The starting design is a 72-residue minibinder with two helices, lying along a helical stretch of SlyB protein from Pedobacter.

Target sequence: MIKRIAFITGASVLLAACSPKTTNPDILKLEKQEQVLSLTSKVNSLKLDLEKELVKIQELSKQVETVNEDVSKSSKEAKSISDDLSNNPGDTKLSSKADRAAKAAARDAKKARKLNDALNKSNKKVESLQKEIEKTQQELNTLDQKVDFVPTQEAK

Starting design: SLREMLRIIKQVIDRLEEAIESLKKSPGGDSPEGQELIAQIYEILAELYLIFAEVAKEEAAEQRRRRRRRRR

Co-folded model of the target and the binder:
């Protein structure tokens, strides 16, 4: 089984190296078939990339939901302590507590920014992959019709 | 004064929190772009909380120095 896969790959390389760009019907048919296989492989690769990106989006969405909740909570705590401190600015215990709460909010906000940016980039990549799949599939559909009906070898 | 600084920082914090709530209620707030903007505002808020705590520490230290002079 493994040797058969390697053999098929090797055969494709040889055909490409020997193909003249002429009206030979047998060579033209094999070139069209090679184009169909190439586009099919490209569509499959793009669909695999799309599925991987969709899984990544699911994981990022869960992380974003968690970190958005975390930053909302830590920011509210930092605000509450800051409000208390504004009423008692000389209180050193409140000042230390405010510093720790602000640092916690900063860490959460930075994490939220990074994860939201990553999710946004992945969403844009999905859009790009979907457009490229659609375009490649249209090319394949047009070429596949011609391959199935490239009986110019019948030469009439 | 340090107290006036604390008051100004609190006013800016309040305005930024109002911006977050407005974005959350807007139609674009749930979009990835809206959520990224909200996260940016939280980053700015966190910096303001850090500055607020630093200024408050300086005021507390100044008040402590004044109390020590009065006791002596």
């Amino acid at each position: 089984m493994i040797k058969r896969i390697a053999f098929i790959t090797g055969a494709s390389v040889l055909l490409a190296a020997c193909s003249p760009k002429t009206t030979n019907p047998d060579i033209l048919k094999l070139e069209k078939q090679e184009q169909v296989l190439s586009l099919t492989s490209k569509v499959n690769s793009l669909k695999l990339d799309l599925e991987k990106e969709l899984v990544k989006i699911q994981e990022l969405s869960k992380q974003v939901e968690t970190v958005n909740e975390d930053v909302s909570k830590s920011s509210k705590e930092a605000k509450s302590i800051s409000d208390d401190l504004s009423n008692n600015p000389g209180d050193t215990k409140l000042s230390s507590k405010a510093d720790r709460a602000a640092k916690a909010a900063a860490r959460d906000a930075k994490k939220a920014r990074k994860l939201n940016d990553a999710l946004n980039k992945s969403n844009k990549k999905v859009e790009s992959l979907q457009k490229e799949i659609e375009k490649t599939q249209q090319e394949l559909n047009t070429l596949d019709q011609k391959v199935d009906f490239v009986p110019t070898q019948e030469a009439k | 004064s340090l107290r006036e600084m604390l008051r100004i920082i609190k006013q800016v914090i309040d305005r930024l929190e109002e911006a977050i709530e407005s974005l959350k209620k807007s139609p674009g707030g749930d979009s990835p772009e809206g959520q990224e903007l909200i996260a940016q505002i939280y980053e700015i808020l966190a910096e303001l909380y850090l500055i607020f705590a630093e200024v408050a520490k300086e005021e507390a230290a100044e008040q402590r120095r004044r109390r020590r002079r009065r006791r002596r």

The binder's second helix supplies most of the interface. Its Tyr42, Ala46, Tyr49, Leu50, Phe52 and Ala53 rest on two segments of the target, Val71 to Ser86 and Ala98 to Ala106, both rich in alanine and serine. Its Glu43 forms a salt bridge with target Arg113. From the first helix, Lys10 pairs with target Asp83, while Asp14 and Glu17 pair with target Lys79.

Each variant below is made from the best design so far, called the parent, and compared with it. All structures and effects are computed rather than measured, from predicted complexes scored at the interface.

Gln63Phe is predicted to be harmful. Binder Gln63 lies toward the end of the second helix and only grazes Gly90 in a target loop. Phenylalanine finds no lasting contact there. An aromatic ring is most useful when it can be buried, and this position seems to leave it exposed. Binder Tyr49 gains hydrogen bonds and packing with target Ser75, but the starting design remains the parent.

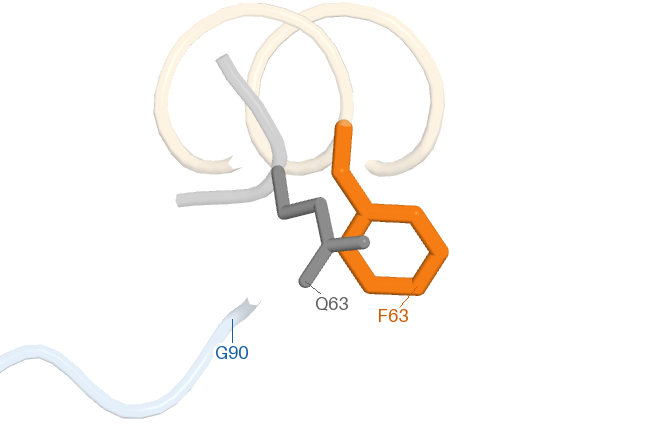
Gln63Phe near target Gly90, with the old side chain in gray, the new one in orange and target residues in blue. Dashes in these pictures mark polar contacts in a single prediction; a bond that most other predictions lack is treated as absent in the text.

With Glu43Ser, predicted affinity decreases. The binder's glutamate lies against target Ala109, Lys110 and Arg113 and forms a salt bridge with the arginine. Serine still touches Arg113 and hydrogen-bonds to it, but has no charge and falls short of the other two residues. Either loss could matter, and a new contact between binder Tyr42 and target Ser72 does not make up the difference. Glu43 stays.

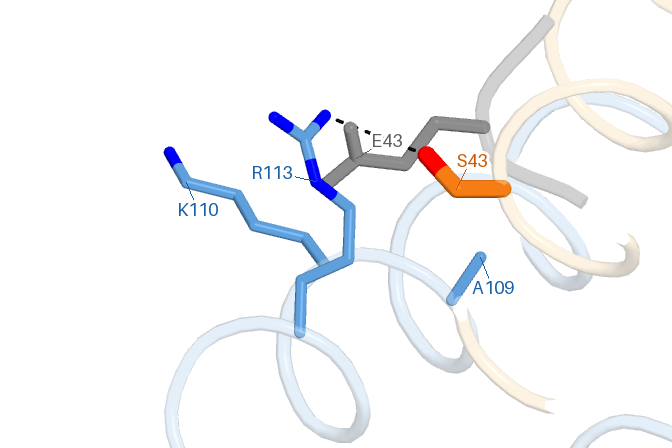
Glu43Ser beside target Ala109, Lys110 and Arg113.

Gln40Lys scores below the parent. Binder Gln40 rests against target Arg113, whereas the lysine holds no consistent contact with the target. A likely explanation is that a neutral amide can lie beside the arginine, while a positive side chain is repelled and turns away. The substitution is dropped.

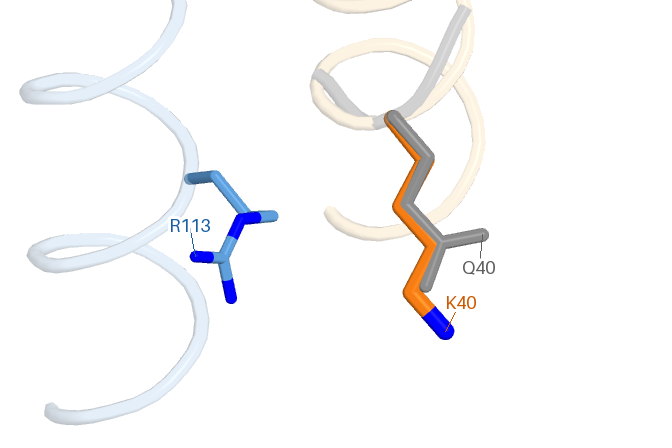
Gln40Lys next to target Arg113.

Glu17Asp is predicted to be helpful. In the binder's first helix, Glu17 both packs against target Lys79 and forms a salt bridge with it. Aspartate, one methylene shorter, keeps the bridge and gives up the packing. Meanwhile binder Ile13 comes against Lys79, binder Tyr42 reaches target Ser72, and binder Tyr49 hydrogen-bonds to the backbone of target Ser75. Since the charge is unchanged, the benefit may come from a shorter side chain letting its neighbors settle onto the target. This variant becomes the parent.

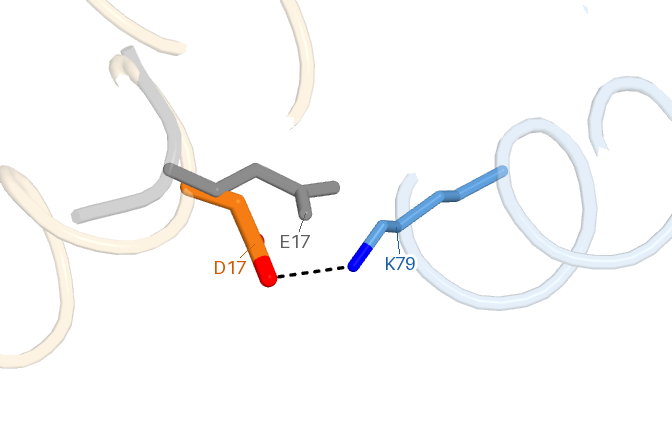
Glu17Asp beside target Lys79.

Tyr49Phe + Ala56Gly increases predicted affinity. The ring at binder position 49 sits among target Ser75, Ala78, Lys79 and Ala102. Removing its hydroxyl removes the hydrogen bonds to Ser75, yet phenylalanine keeps the same packing partners. Binder Ala56 rests on target Leu85, and glycine only brushes Leu85 and Ser95.

Farther along, binder Lys57 gains packing and a salt bridge with target Asp99, and binder Gln63 hydrogen-bonds to the backbone of target Pro89. In exchange, binder Ile13 loses its packing on target Lys79, Asp17 loses its bridge to that lysine, and Ala39 leaves target Ala112. The pattern suggests a small shift that brings the far end of the second helix closer. Neither substitution is tested alone, so the credit belongs to the pair, and both are carried forward.

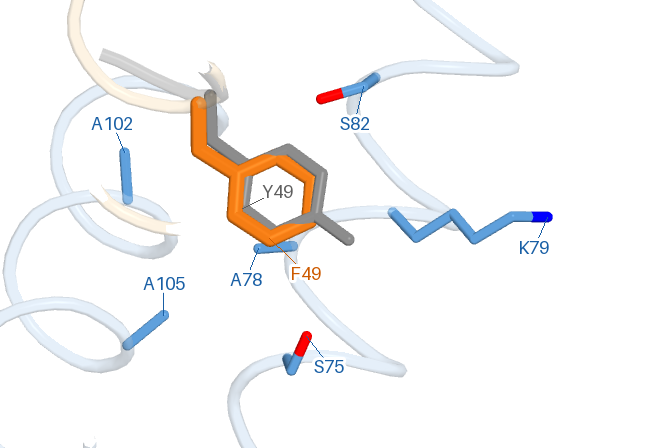
Tyr49Phe among target Ser75, Ala78, Lys79, Ser82, Ala102 and Ala105.

Lys10Met + Glu43Leu is predicted to be harmless, with no clear gain. Binder Lys10 touches target Asp83 and Ser86 and pairs with the aspartate, but also lies near the like charge of target Lys79. Methionine gives up both attraction and repulsion and keeps only the packing on Asp83. At binder position 43, leucine loses the bridge to target Arg113 but covers Ala109, Lys110 and Arg113. Elsewhere, binder Leu6 meets target Ser86, and binder Ile13 and Asp17 recover their lost interactions with Lys79.

Set beside the serine result, this suggests that position 43 benefits from a side chain of some size, and that nonpolar packing may stand in for charge. The two substitutions could also be offsetting each other. The parent is unchanged.

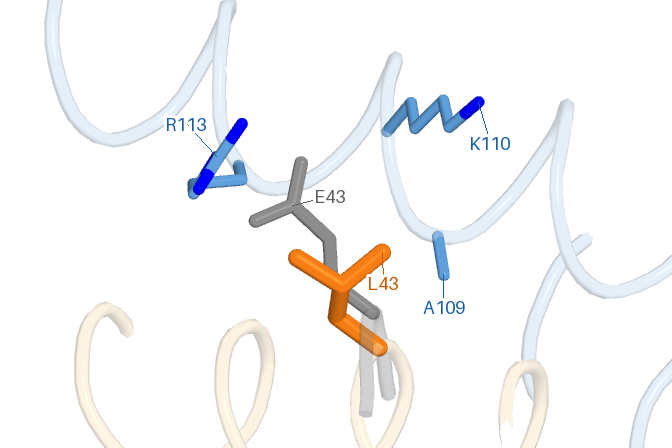
Glu43Leu against target Ala109, Lys110 and Arg113.

Tyr42Phe scores about level with the parent. Either ring at this binder position lies on target Val71, Ser72 and Ser75. The tyrosine makes no hydrogen bond to the target, so its hydroxyl appears dispensable, with the ring providing the contact. Tyr42 is retained.

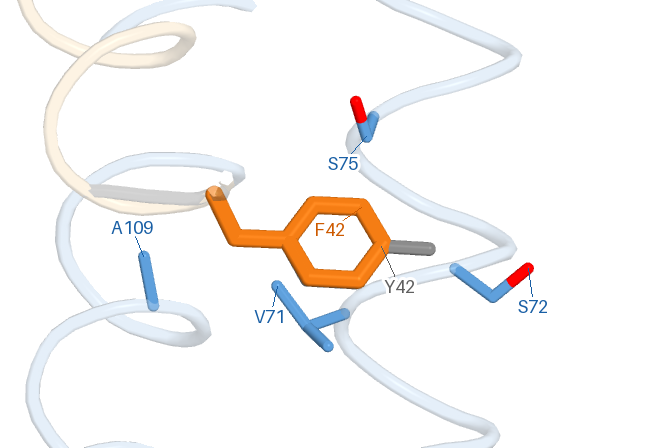
Tyr42Phe with target Val71, Ser72, Ser75 and Ala109.

Asp17Ala leaves predicted affinity essentially unchanged. In this parent, binder Asp17 touches target Lys79 without forming a salt bridge, and alanine makes the same contact. The charge therefore seems to add little here, which fits the idea that the earlier gain came from shortening the side chain. Asp17 stays.

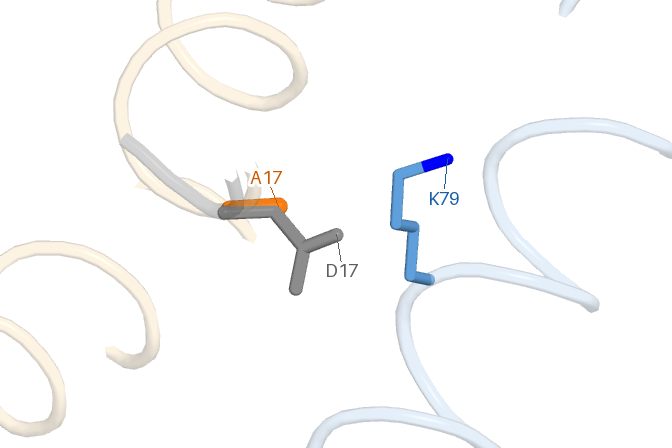
Asp17Ala beside target Lys79.

Lys24Val is also predicted to be harmless. Binder Lys24, near the end of the first helix, makes only a glancing contact with target Ser72, and valine makes no persistent one. With so little to lose, even a large change in chemistry has little effect at the interface. The parent stands.

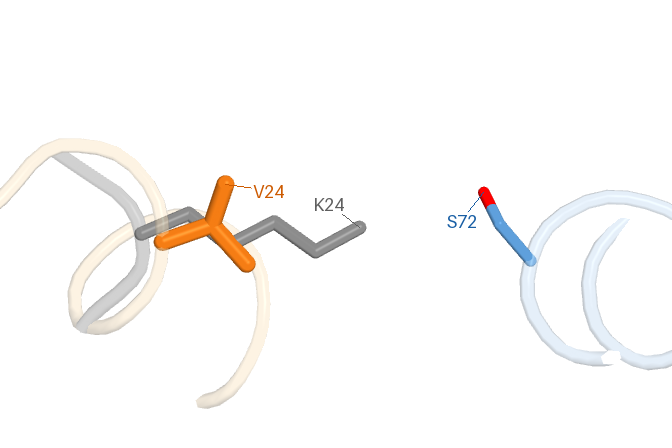
Lys24Val near target Ser72.

For Ile13Asp, predicted affinity decreases. Binder Ile13 is only just in reach of target Lys79, and aspartate gains both packing and a salt bridge there. However, neighboring binder Asp14 loses its own bridge to Lys79, and binder Lys10 loses its packing on target Asp83. Asp14 also moves away from the like charge of Asp83, but this relief is evidently not enough. The new acid seems to take over an existing partner while disturbing nearby contacts, so a new salt bridge need not be a net gain. Ile13 is kept.

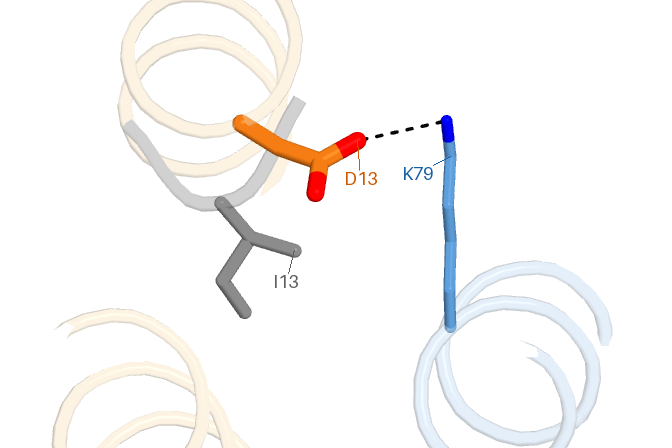
Ile13Asp beside target Lys79.

Pro32Tyr + Gly56Tyr scores below the parent, and the binder is predicted to adopt a different pose. In the parent, binder Pro32 skims target Asn120 and Asn123, and Gly56 skims target Leu85 and Ser95. In the variant, Tyr32 lies on target Val55. Tyr56 meets target Leu30, Gln33, Glu34, Leu37, Asp148 and Pro151, with a hydrogen bond to the backbone of Asp148.

These contacts belong to another site, so they do not strengthen the original interface. A large ring may not fit where glycine approached Leu85, although the replacement of the proline could also be responsible. Neither substitution is kept.

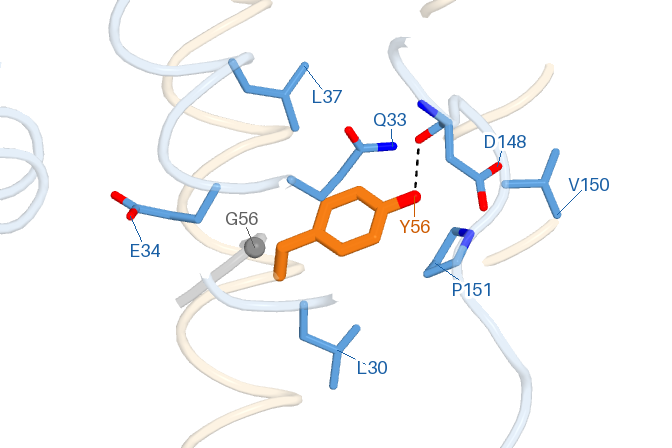
Gly56Tyr with target Leu30, Gln33, Glu34, Leu37, Asp148, Val150 and Pro151, with the old binder laid onto the new pose.

Ala46Ser + Lys57Glu is predicted to be very harmful, and the variant cannot be placed on the target with confidence. Only the parent's contacts can guide an explanation. Binder Ala46 rests on target Ala106, where serine would bring a hydroxyl to a nonpolar contact. Binder Lys57 pairs with target Asp99, where glutamate would turn attraction into repulsion. Either change or both could be at fault, and the parent is retained.

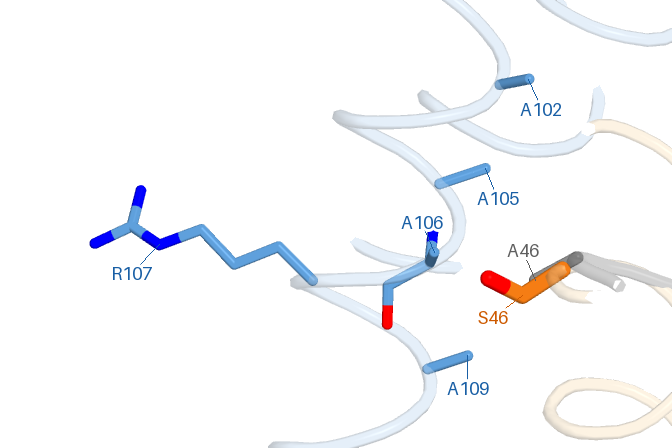
Ala46Ser near target Ala102, Ala105, Ala106, Arg107 and Ala109, with the variant laid onto the parent's pose.

Phe49Lys lowers predicted affinity sharply, again leaving no reliable pose. Binder Phe49 spans both target segments, touching Ser75, Ala78 and Lys79 on one and Ala102 on the other. Lysine would replace that broad ring with a flexible chain and put a positive charge in a largely nonpolar spot beside Lys79. Because this is a single substitution, the loss can be assigned to position 49. Tyrosine and phenylalanine both fit here, which points to the ring as the important feature. Phe49 stays.

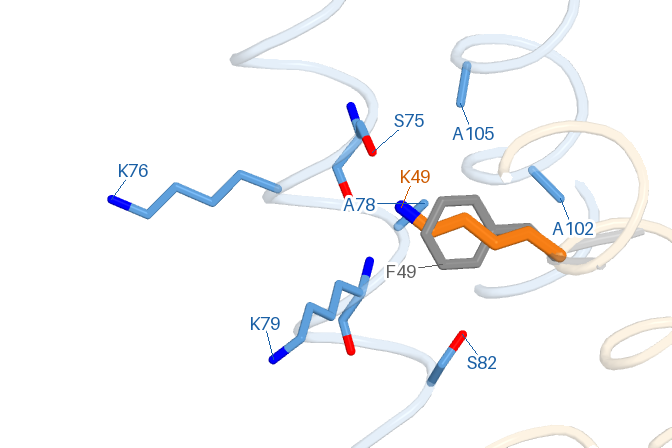
Phe49Lys among target Ser75, Lys76, Ala78, Lys79, Ser82, Ala102 and Ala105, with the variant laid onto the parent's pose.

Arg3Leu scores about the same as the parent. Binder Arg3, at the beginning of the first helix, leans on Pro89 in the target loop, and leucine does likewise. Proline offers a nonpolar ring with no charge to pair with, so the carbon atoms of either side chain probably serve equally well. The substitution is not adopted.

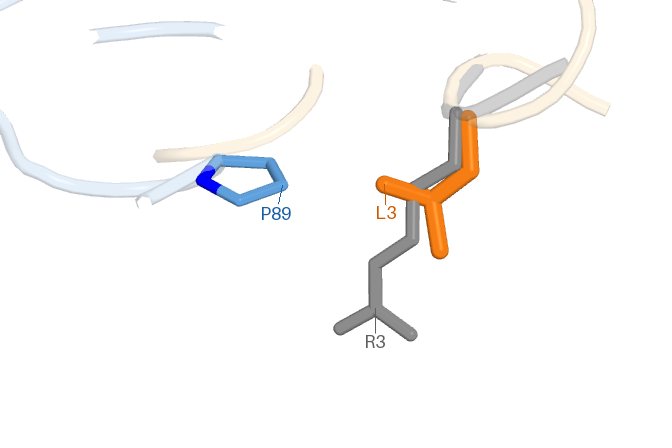
Arg3Leu against target Pro89.

Ala46Arg + Phe52Asn scores far below the parent and yields no dependable placement. Arginine would force a long, charged side chain into the spot where binder Ala46 meets target Ala106. Asparagine would remove the ring with which binder Phe52 covers target Ser82, Leu85 and Ser86. Crowding and lost nonpolar contact are both plausible causes. Both variants that alter Ala46 fare very badly, but each carries a second substitution, so the case for alanine is only suggestive. The parent is unchanged.

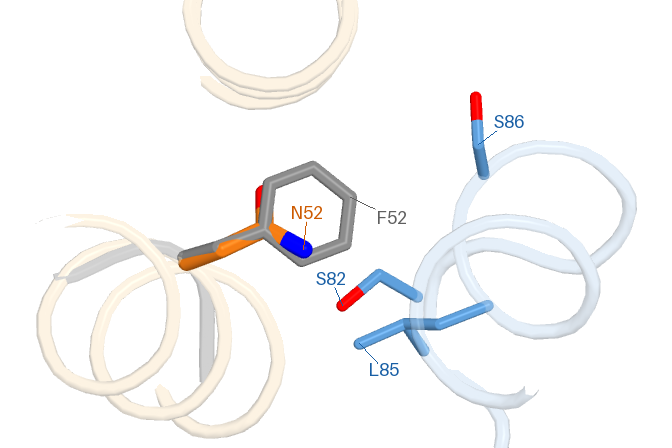
Phe52Asn near target Ser82, Leu85 and Ser86, with the variant laid onto the parent's pose.

With Ala39Arg, predicted affinity increases. Binder Ala39 touches target Arg113, while the longer arginine reaches target Asn116, packs against it and forms a hydrogen bond. Binder Glu36 also ceases to lie near the like charge of target Asp117. These gains appear to outweigh the loss of packing between binder Glu43 and target Ala109, as well as the new arginine's proximity to Arg113. Unlike the lysine tried at position 40, this positive side chain finds a partner, which may explain the opposite outcome. The substitution is kept.

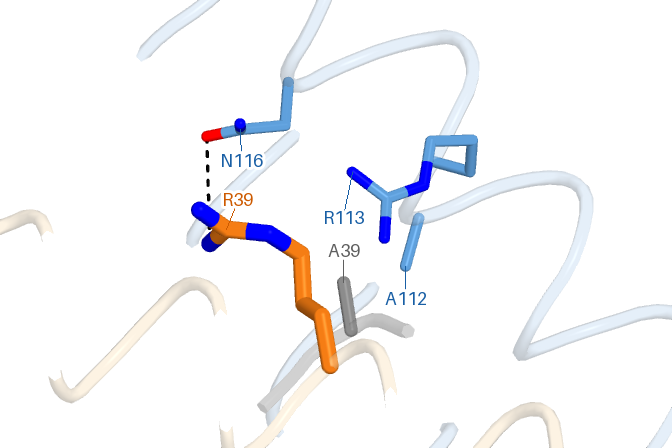
Ala39Arg with target Ala112, Arg113 and Asn116.

The best design overall carries Glu17Asp + Ala39Arg + Tyr49Phe + Ala56Gly. It scores far above the starting design, and its interface is predicted with confidence.

Final design: SLREMLRIIKQVIDRLDEAIESLKKSPGGDSPEGQELIRQIYEILAELFLIFAEVGKEEAAEQRRRRRRRRR

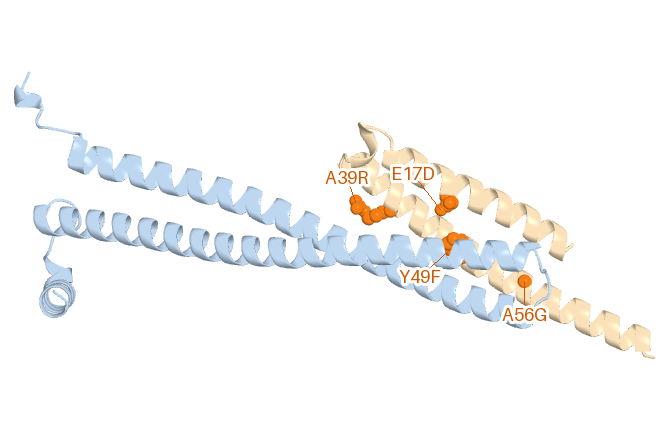
The whole final complex, with the target in pale blue, the binder in pale orange and the side chains that differ from the start as orange spheres.

Against this target, the predictions favor a largely nonpolar face on the binder's second helix. The clearest need is an aromatic ring at position 49, between target Ala78 and Ala102. Around it, the best design has a ring at 42 on target Val71, where tyrosine and phenylalanine both serve, and Leu50 and Ala53 along target Ala98 to Lys103. Paired substitutions suggest, less firmly, keeping Ala46 small and nonpolar, Phe52 against target Leu85, and position 56 small.

Around that face, the predictions favor polar side chains with partners in reach: binder Arg39 with target Asn116, Lys57 with target Asp99, Gln63 with the backbone of target Pro89, and Asp14 with target Lys79. Near target Arg113, they favor glutamine at binder position 40 and glutamate, or possibly leucine, at 43. Position 17 suits a short side chain, while positions 3 and 24 tolerate the nonpolar replacements tried.

The changes to avoid are lysine at binder position 49 or 40, serine at 43, a competing acid at 13 and an exposed ring at 63. Bulk at 46 or 56 and a charge reversal at 57 are also suspect, though none is tested alone.